# Antibody Fv variants against a Nocardiopsis DUF6578 protein

Target, a DUF6578 domain-containing protein from Nocardiopsis (possibly a single domain of it): MRTGTAKGTAVVWVESLRLQCCGDPFSVGAQVEWYLLPAEPGDRAWLGEILDRRTLAGITHRQEHHAGSQEPEAVAGTVRRIRVVRCRYAEVRGSAQRALRPVPESTELAEASHVHGWESSAEGAQVVGYLVDLETAD

Starting Fv: VH: EVQLVQSGAEVKKPGSSVKVSCKASGYTSDYNPFHWVRQAPGQGLEWIGEILPSDGKTNYNQKFKDRATLTVDKSTSTAYMELSSLRSEDTAVYYCARDFISPPGMKVLPIWGQGTLVTVSS VL: DIQMTQSPSSVSASVGDRVTITCKASQGISNNVAWYQQKPGKSPKLLIYAGNRRMSGVPSRFSDSGSGTDFTLTISSLQPEDFATYFCQQGNSLPLTFGGGTKVEIK

In silico complex, binder last:
């Protein structure tokens, strides 16, 4: 007997590094099986350096990759929306540490139908990650 | 898949210079710096510097700033590291690597070349 | 420059053992630490960065912990393929700096 429930939704943070190194390209409409973890307070803190409060509040999960994991099983879902997140980074002026920090006013979100981790950057803005609207199956 | 392929091993005399190349292939970006890191035999890792292909901006470890020169040829996706006034203690494997900045501004090196052994001996 | 002090310099362990490697930063770096594995004759391989962000293909027996100045890499059950040298790296500030390394040897 199969129990039917309403489809779930998630707004998933996907770091560009994970796609660039190891992840498969994906498109709107694609079926994916991803390991998802709830977005933790630490994730929200650093994402808050680049995203506005409304966008940040909408994030529910982050994507995780691992083999042989003791984490929950992969979640199957359909990609419904992809937003590419770009941000410039600059050295902190006057700091002996030469640390790079985001330039918050430089953050751009752009819709995309397909991503591979190496999307073109403009005017020094790096792709830092993706916001993916995922519809989970039931 | 991004790959970094470095030039072959070199044997140099003290006082000379060496120039190591690092060619990137696959999907790459001019907005991800190339880094150079060396490892002397049986030793740890030592960062030499970085170069951003889009504008050629460099940052050097202070230890190497007077002897190291980093360049990039964007048309071939090839980075170069030149080290001058070589000494025997410069004998090491020289790696190129590419970074990806993770918010908030952390640099990590997920992609490394195979390494280039530079031996400095008389 | 931020100094990374890594310990121990070597450890002998048996398959199945829990192995713990520590790094101490000379100043606070939040969770801006990365861990690399290097096998003889190979380039370093990124394992984990920024608080348990494991790279694809890295088994869950690898984990890290810490914040501020004190960081730990743990291998919960050592496997034969884990015989290697491990390095920490701070990515907070330039110059990038690495720990001195920990050679994990099978007893």
């Amino acid at each position: 007997m199969r129990t039917g429930t309403a489809k779930g939704t998630a707004v998933v943070w996907v770091e560009s590094l994970r796609l660039q190194c190891c992840g498969d390209p994906f498109s709107v409409g694609a079926q994916v099986e991803w390991y998802l973890l709830p977005a933790e307070p630490g994730d929200r803190a650093w994402l808050g350096e680049i995203l506005d409060r409304r966008t940040l509040a909408g994030i529910t999960h982050r994507q995780e990759h691992h083999a042989g994991s003791q984490e929950p099983e992969a979640v199957a879902g359909t990609v419904r929306r992809i937003r590419v997140v770009r941000c410039r980074y600059a050295e902190v002026r006057g700091s002996a540490q030469r640390a790079l920090r985001p330039v918050p006013e430089s953050t751009e979100l752009a819709e995309a139908s397909h991503v591979h981790g190496w999307e073109s950057s403009a005017e020094g803005a790096q792709v830092v990650g993706y916001l993916v609207d995922l519809e989970t199956a039931d | 898949e991004v790959q970094l392929v470095q030039s072959g091993a070199e044997v140099k005399k003290p006082g000379s210079s060496v120039k190591v190349s690092c060619k990137a292939s696959g999907y790459t970006s001019d907005y991800n710096p190339f880094h150079w890191v060396r490892q002397a035999p049986g030793q740890g890792l030592e960062w030499i510097g970085e170069i951003l292909p889009s504008d050629g901006k460099t940052n050097y470890n202070q230890k190497f700033k007077d002897r190291a020169t980093l360049t990039v040829d964007k048309s071939t996706s090839t980075a170069y590291m030149e080290l001058s006034s070589l000494r025997s203690e410069d004998t090491a494997v020289y790696y190129c690597a590419r970074d990806f900045i993770s918010p908030p501004g952390m640099k990590v090196l997920p992609i490394w070349g195979q390494g280039t052994l530079v031996t400095v001996s008389s | 420059d931020i100094q990374m002090t890594q310990s121990p310099s070597s450890v002998s362990a048996s398959v199945g053992d829990r192995v713990t490697i520590t790094c101490k930063a000379s100043q606070g770096i939040s969770n801006n630490v990365a861990w690399y594995q290097q096998k003889p004759g190979k380039s370093p391989k990124l394992l984990i960065y920024a608080g348990n962000r494991r790279m694809s293909g890295v088994p869950s027996r690898f984990s890290d912990s810490g914040s501020g100045t004190d960081f730990t890499l743990t291998i919960s059950s050592l496997q034969p393929e884990d015989f290697a040298t491990y390095f920490c790296q701070q990515g907070n500030s330039l110059p990038l700096t690495f720990g001195g390394g920990t050679k994990v040897e099978i007893k």

In the starting model, the first heavy loop lay against target H116, W118 and S121. The third heavy loop reached target Y89 and the helical residues L17, W46 and I50, while the second light loop and neighbouring framework met target E15, R18, C21 and C22.

Every outcome here came from a predicted interface score and every structure from computation, with nothing measured. Binder residues are marked heavy or light, and numbering is sequential along each chain.

## Design 1: heavy I101→L

Heavy I101→L was predicted to be neutral, so the start remained the running best. In the third heavy loop, leucine kept isoleucine's contact with target Y89 and added target Q126, while light S93 lost a hydrogen bond to the target Q97 backbone. Either isomer appeared to fit.

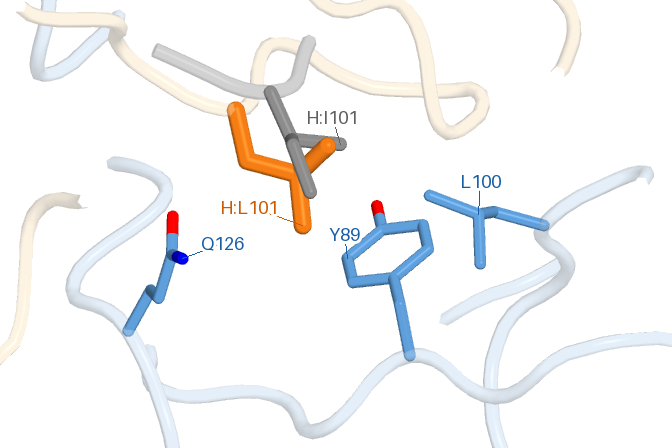
Heavy I101→L beside target Y89, L100 and Q126, with the old side chain gray, the new one orange and target residues blue. Each close-up shows one of several predicted models, with close polar atoms joined by dashes; the text goes by what most predictions agree on, which may be fewer bonds.

## Design 2: heavy T28→M

Heavy T28→M, in the first heavy loop, scored level with the running best and was not kept. Threonine had only grazed target W118, whereas methionine lay against it. Heavy F100 lost its contact with the same tryptophan, which may have cancelled any benefit.

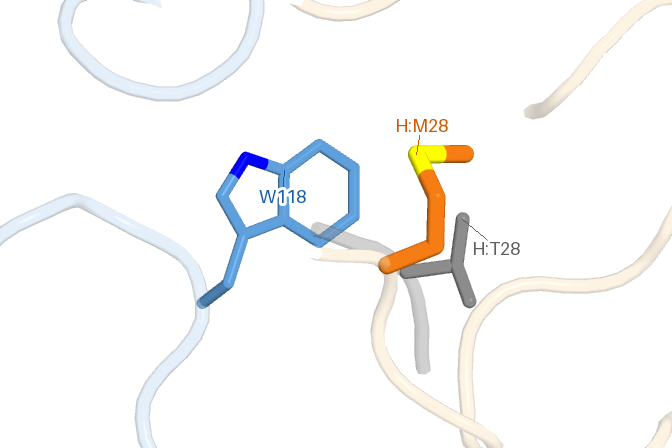
Heavy T28→M beside target W118.

## Design 3: heavy N59→D + heavy P103→M + light Y49→V

Heavy N59→D + heavy P103→M + light Y49→V scored below the running best and was dropped. Previously, heavy N59 had hydrogen-bonded to target R98, heavy P103 had nestled against target W46, I50 and V128, and light Y49 had hydrogen-bonded to target E15. The variant could not be placed reliably on the target, so its contacts were unknown, and no single change could be blamed.

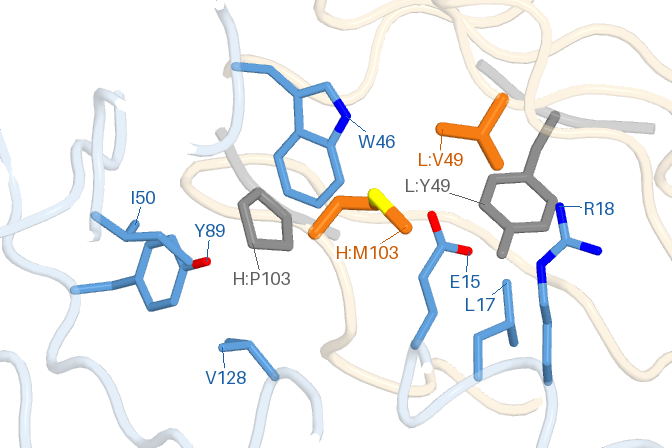
Heavy P103→M + light Y49→V among target E15, L17, W46, I50 and V128.

## Design 4: heavy Y27→H

Heavy Y27→H was predicted to be tolerated but was not carried forward. Like tyrosine, histidine rested on target H116 and W118, suggesting that a smaller ring could cover this patch from the first heavy loop.

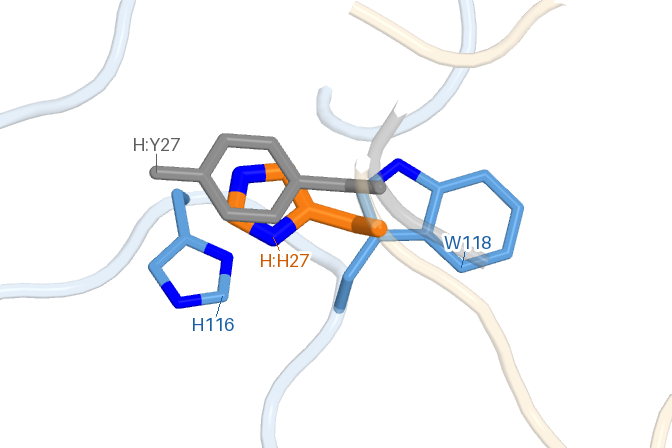
Heavy Y27→H next to target H116 and W118.

## Design 5: heavy P104→L

With heavy P104→L, the modelled interface improved greatly, and this design became the running best. Proline had touched only target W46, while leucine reached both W46 and E49 on the target helix. Elsewhere, heavy N32 and heavy R98 gained contact with target W118, although heavy Y31 lost a backbone hydrogen bond to target Q126. The longer nonpolar side chain probably covered more of the helix, and removing proline's constraint may have let the third heavy loop settle differently.

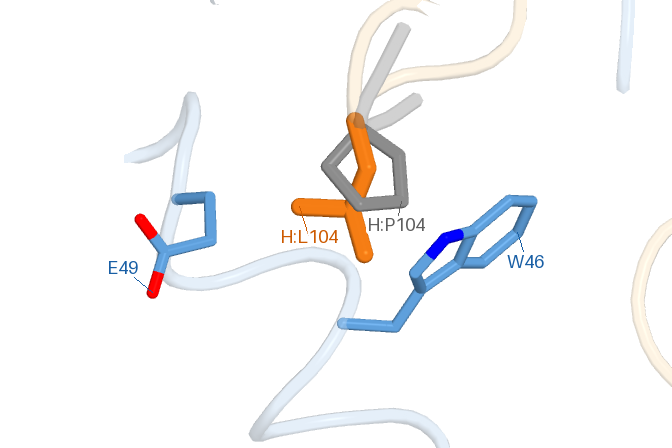
Heavy P104→L with target W46 and E49.

## Design 6: light Y49→L

The framework change light Y49→L was predicted to be deleterious and was discarded. Leucine still touched target L17 but, lacking a hydroxyl, could not keep tyrosine's hydrogen bond to target E15. Depriving that carboxylate of a partner was the likely cost.

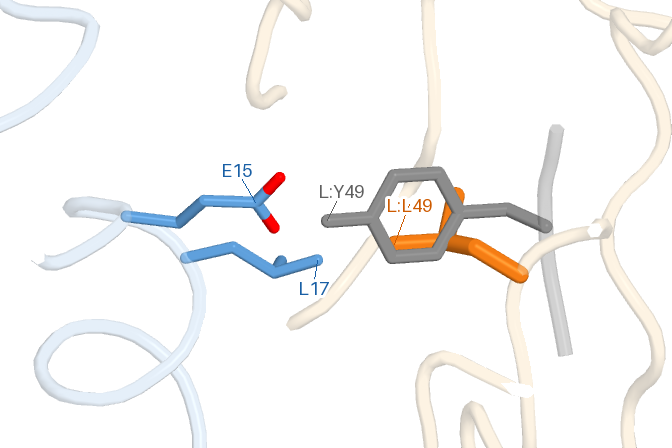
Light Y49→L near target E15 and L17.

## Design 7: heavy I101→V

Heavy I101→V scored below the running best, so isoleucine stayed. Both residues touched target Y89 and Q126, leaving the result unexplained by contacts. Since leucine had been tolerated earlier, valine may simply have been too small to fill the space.

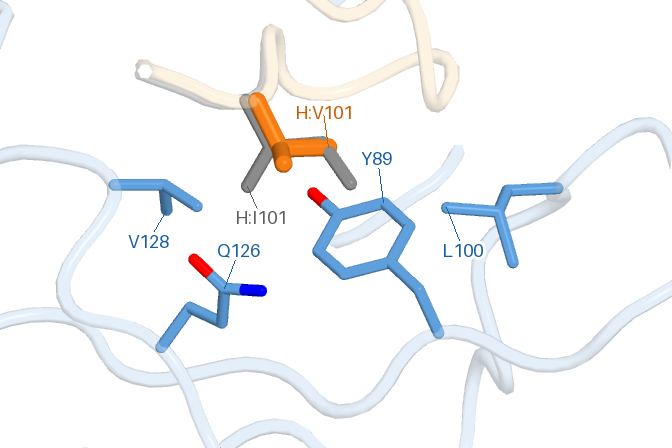
Heavy I101→V among target Y89, L100, Q126 and V128.

## Design 8: heavy Y27→T

Heavy Y27→T was predicted to be neutral, and the running best stood. Tyrosine had by now touched target P25, H116 and W118 and hydrogen-bonded to target H114. Threonine retained only target H116, which suggested that the other contacts contributed little.

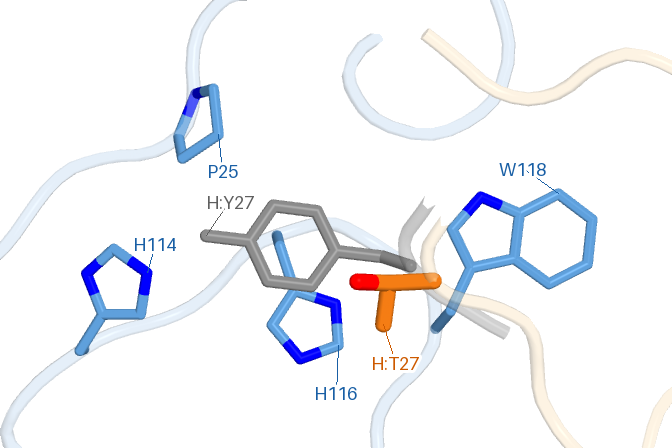
Heavy Y27→T with target P25, H114, H116 and W118.

## Design 9: light R53→W

The modelled interface deteriorated with light R53→W, which was not kept. From the second light loop, arginine had touched target W46, and tryptophan added target E15 and R62. A bulky ring may have suited these charged neighbours poorly. Light Q27 also lost its hydrogen bond to target Q97.

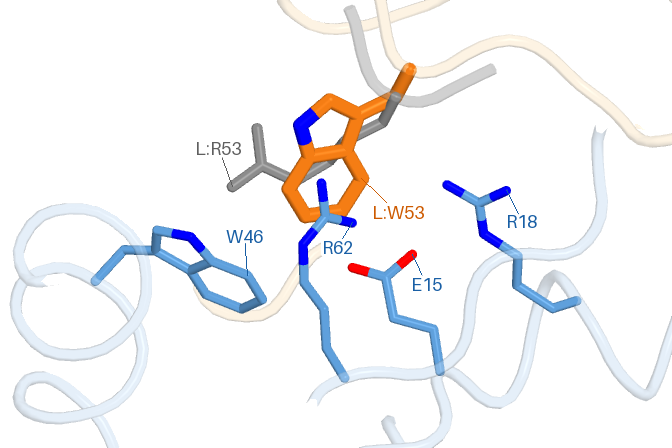
Light R53→W among target E15, R18, W46 and R62.

## Design 10: light S56→R

Light S56→R scored about the same as the running best and was left out. Arginine preserved serine's contacts with target C22 and H65 and added hydrogen bonds involving backbone atoms with both. In the same loop, light R54 gained a salt bridge to target E71, but light R53 approached the like-charged target R62, possibly offsetting the gains.

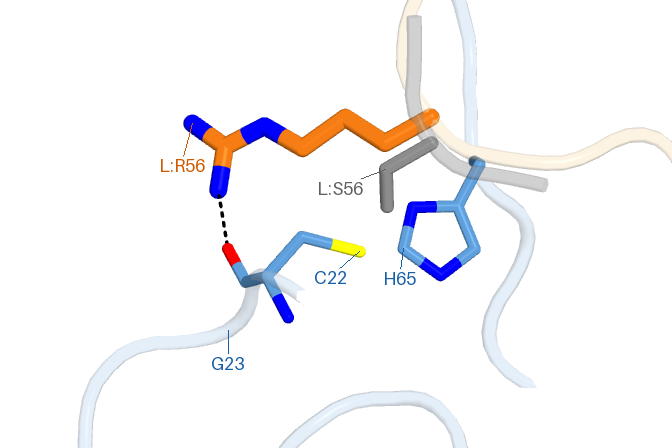
Light S56→R beside target C22, G23 and H65.

## Design 11: heavy F100→S

Heavy F100→S was predicted to be beneficial and joined heavy P104→L in the running best. Phenylalanine had pressed against target E15 and L17. Serine kept the latter contact and hydrogen-bonded to target Q20, while heavy P103 reached target E15 and heavy V108 reached target L17. A small polar residue may have let the third heavy loop fit more closely here, despite a lost contact with target I50 and a lost hydrogen bond to target Y89.

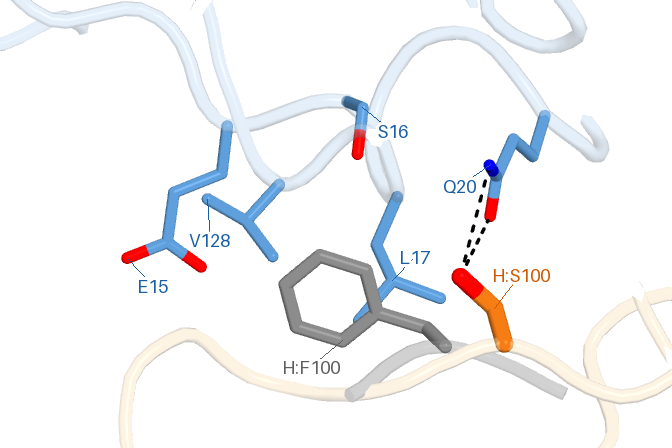
Heavy F100→S among target E15, S16, L17, Q20 and V128.

## Design 12: heavy Y31→S

Heavy Y31→S, in the first heavy loop, was predicted to be tolerated but was not adopted. Tyrosine had stretched along target S121, A122 and E123. Serine touched only target S121 and hydrogen-bonded to its backbone. That bond and new ones to target S120, Q126 and Y89 from other heavy residues perhaps made up for the missing ring.

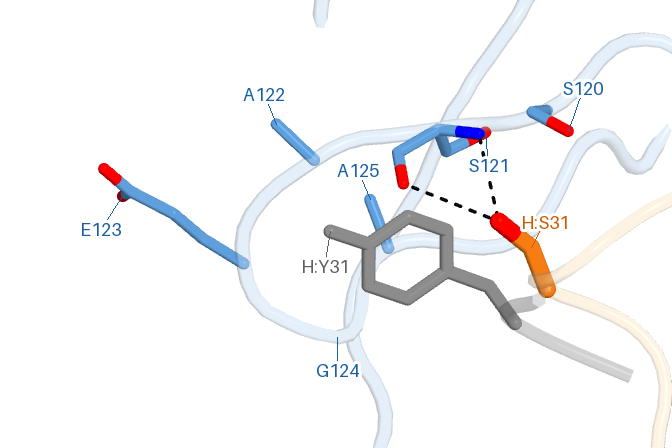
Heavy Y31→S alongside target S120 through A125.

## Design 13: light R54→E

Light R54→E scored level with the running best, which stayed in place. Arginine had formed a salt bridge with target E71 and a hydrogen bond to the target H66 backbone. Glutamate hydrogen-bonded to target H66 and, through its backbone, to target R18, but sat near the like-charged target E64. Positive charge therefore seemed dispensable here.

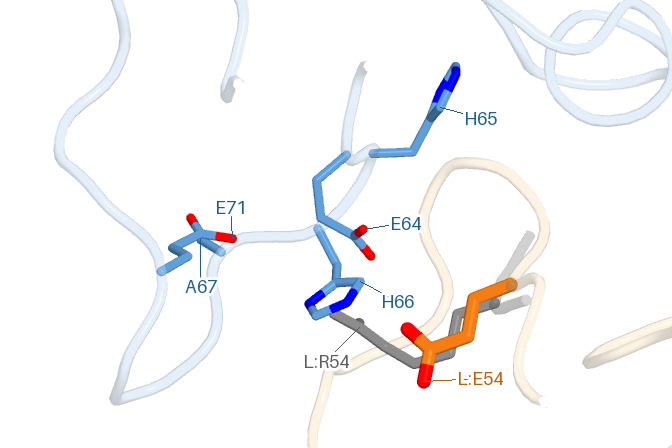
Light R54→E near target E64, H66 and E71.

## Design 14: heavy T28→L + heavy D99→K + light R54→W

Together, heavy T28→L + heavy D99→K + light R54→W were predicted to be advantageous and gave a new running best. Heavy L28 lay against target W118, which threonine had only brushed. Heavy K99, like the aspartate before it, hardly reached that ring. Light W54 gave up the salt bridge to target E71, covered target E64 and H66, and made a backbone hydrogen bond to target R18. Broader packing may have helped, but none of these changes was tested alone.

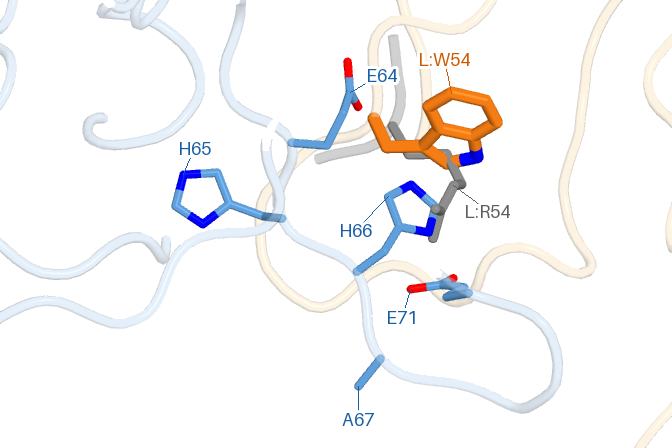
Light R54→W near target E64, H66 and E71.

## The overall best

Design 14 was the overall best, scoring far above the start with a confidently predicted interface. It carried heavy T28→L + heavy D99→K + heavy F100→S + heavy P104→L + light R54→W.

Final Fv: VH: EVQLVQSGAEVKKPGSSVKVSCKASGYLSDYNPFHWVRQAPGQGLEWIGEILPSDGKTNYNQKFKDRATLTVDKSTSTAYMELSSLRSEDTAVYYCARKSISPLGMKVLPIWGQGTLVTVSS VL: DIQMTQSPSSVSASVGDRVTITCKASQGISNNVAWYQQKPGKSPKLLIYAGNRWMSGVPSRFSDSGSGTDFTLTISSLQPEDFATYFCQQGNSLPLTFGGGTKVEIK

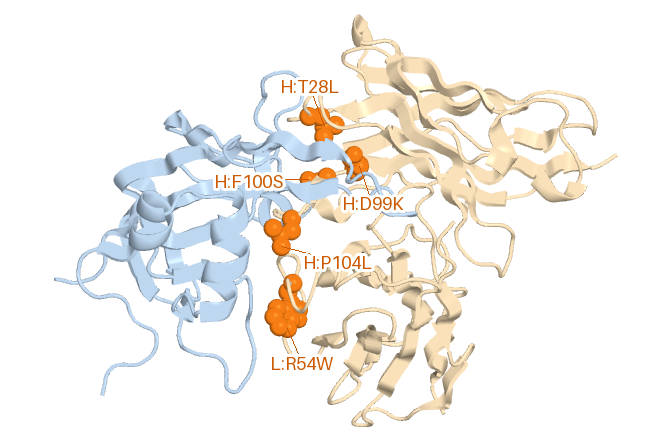
The whole final complex, with the target pale blue, the binder pale orange and side chains that differ from the start as orange spheres.

## What this target wants from a binder

The predictions pointed most clearly to the third heavy loop. They favored leucine at heavy 104 against target W46 and E49, a small hydrogen-bonding serine at heavy 100 beside target Q20, and isoleucine or leucine at heavy 101 against target Y89. On the light chain, they favored tyrosine at light 49 and arginine at light 53, both partners of target E15 in the final model.

Leucine at heavy 28, lysine at heavy 99 and tryptophan at light 54 were favored only as a set. Heavy 27, heavy 31 and light 56 accepted the alternatives tried without predicted gain. The models argued against shortening heavy 101 to valine, replacing the hydrogen-bonding ring at light 49 with an aliphatic side chain, and placing tryptophan among the charges around light 53.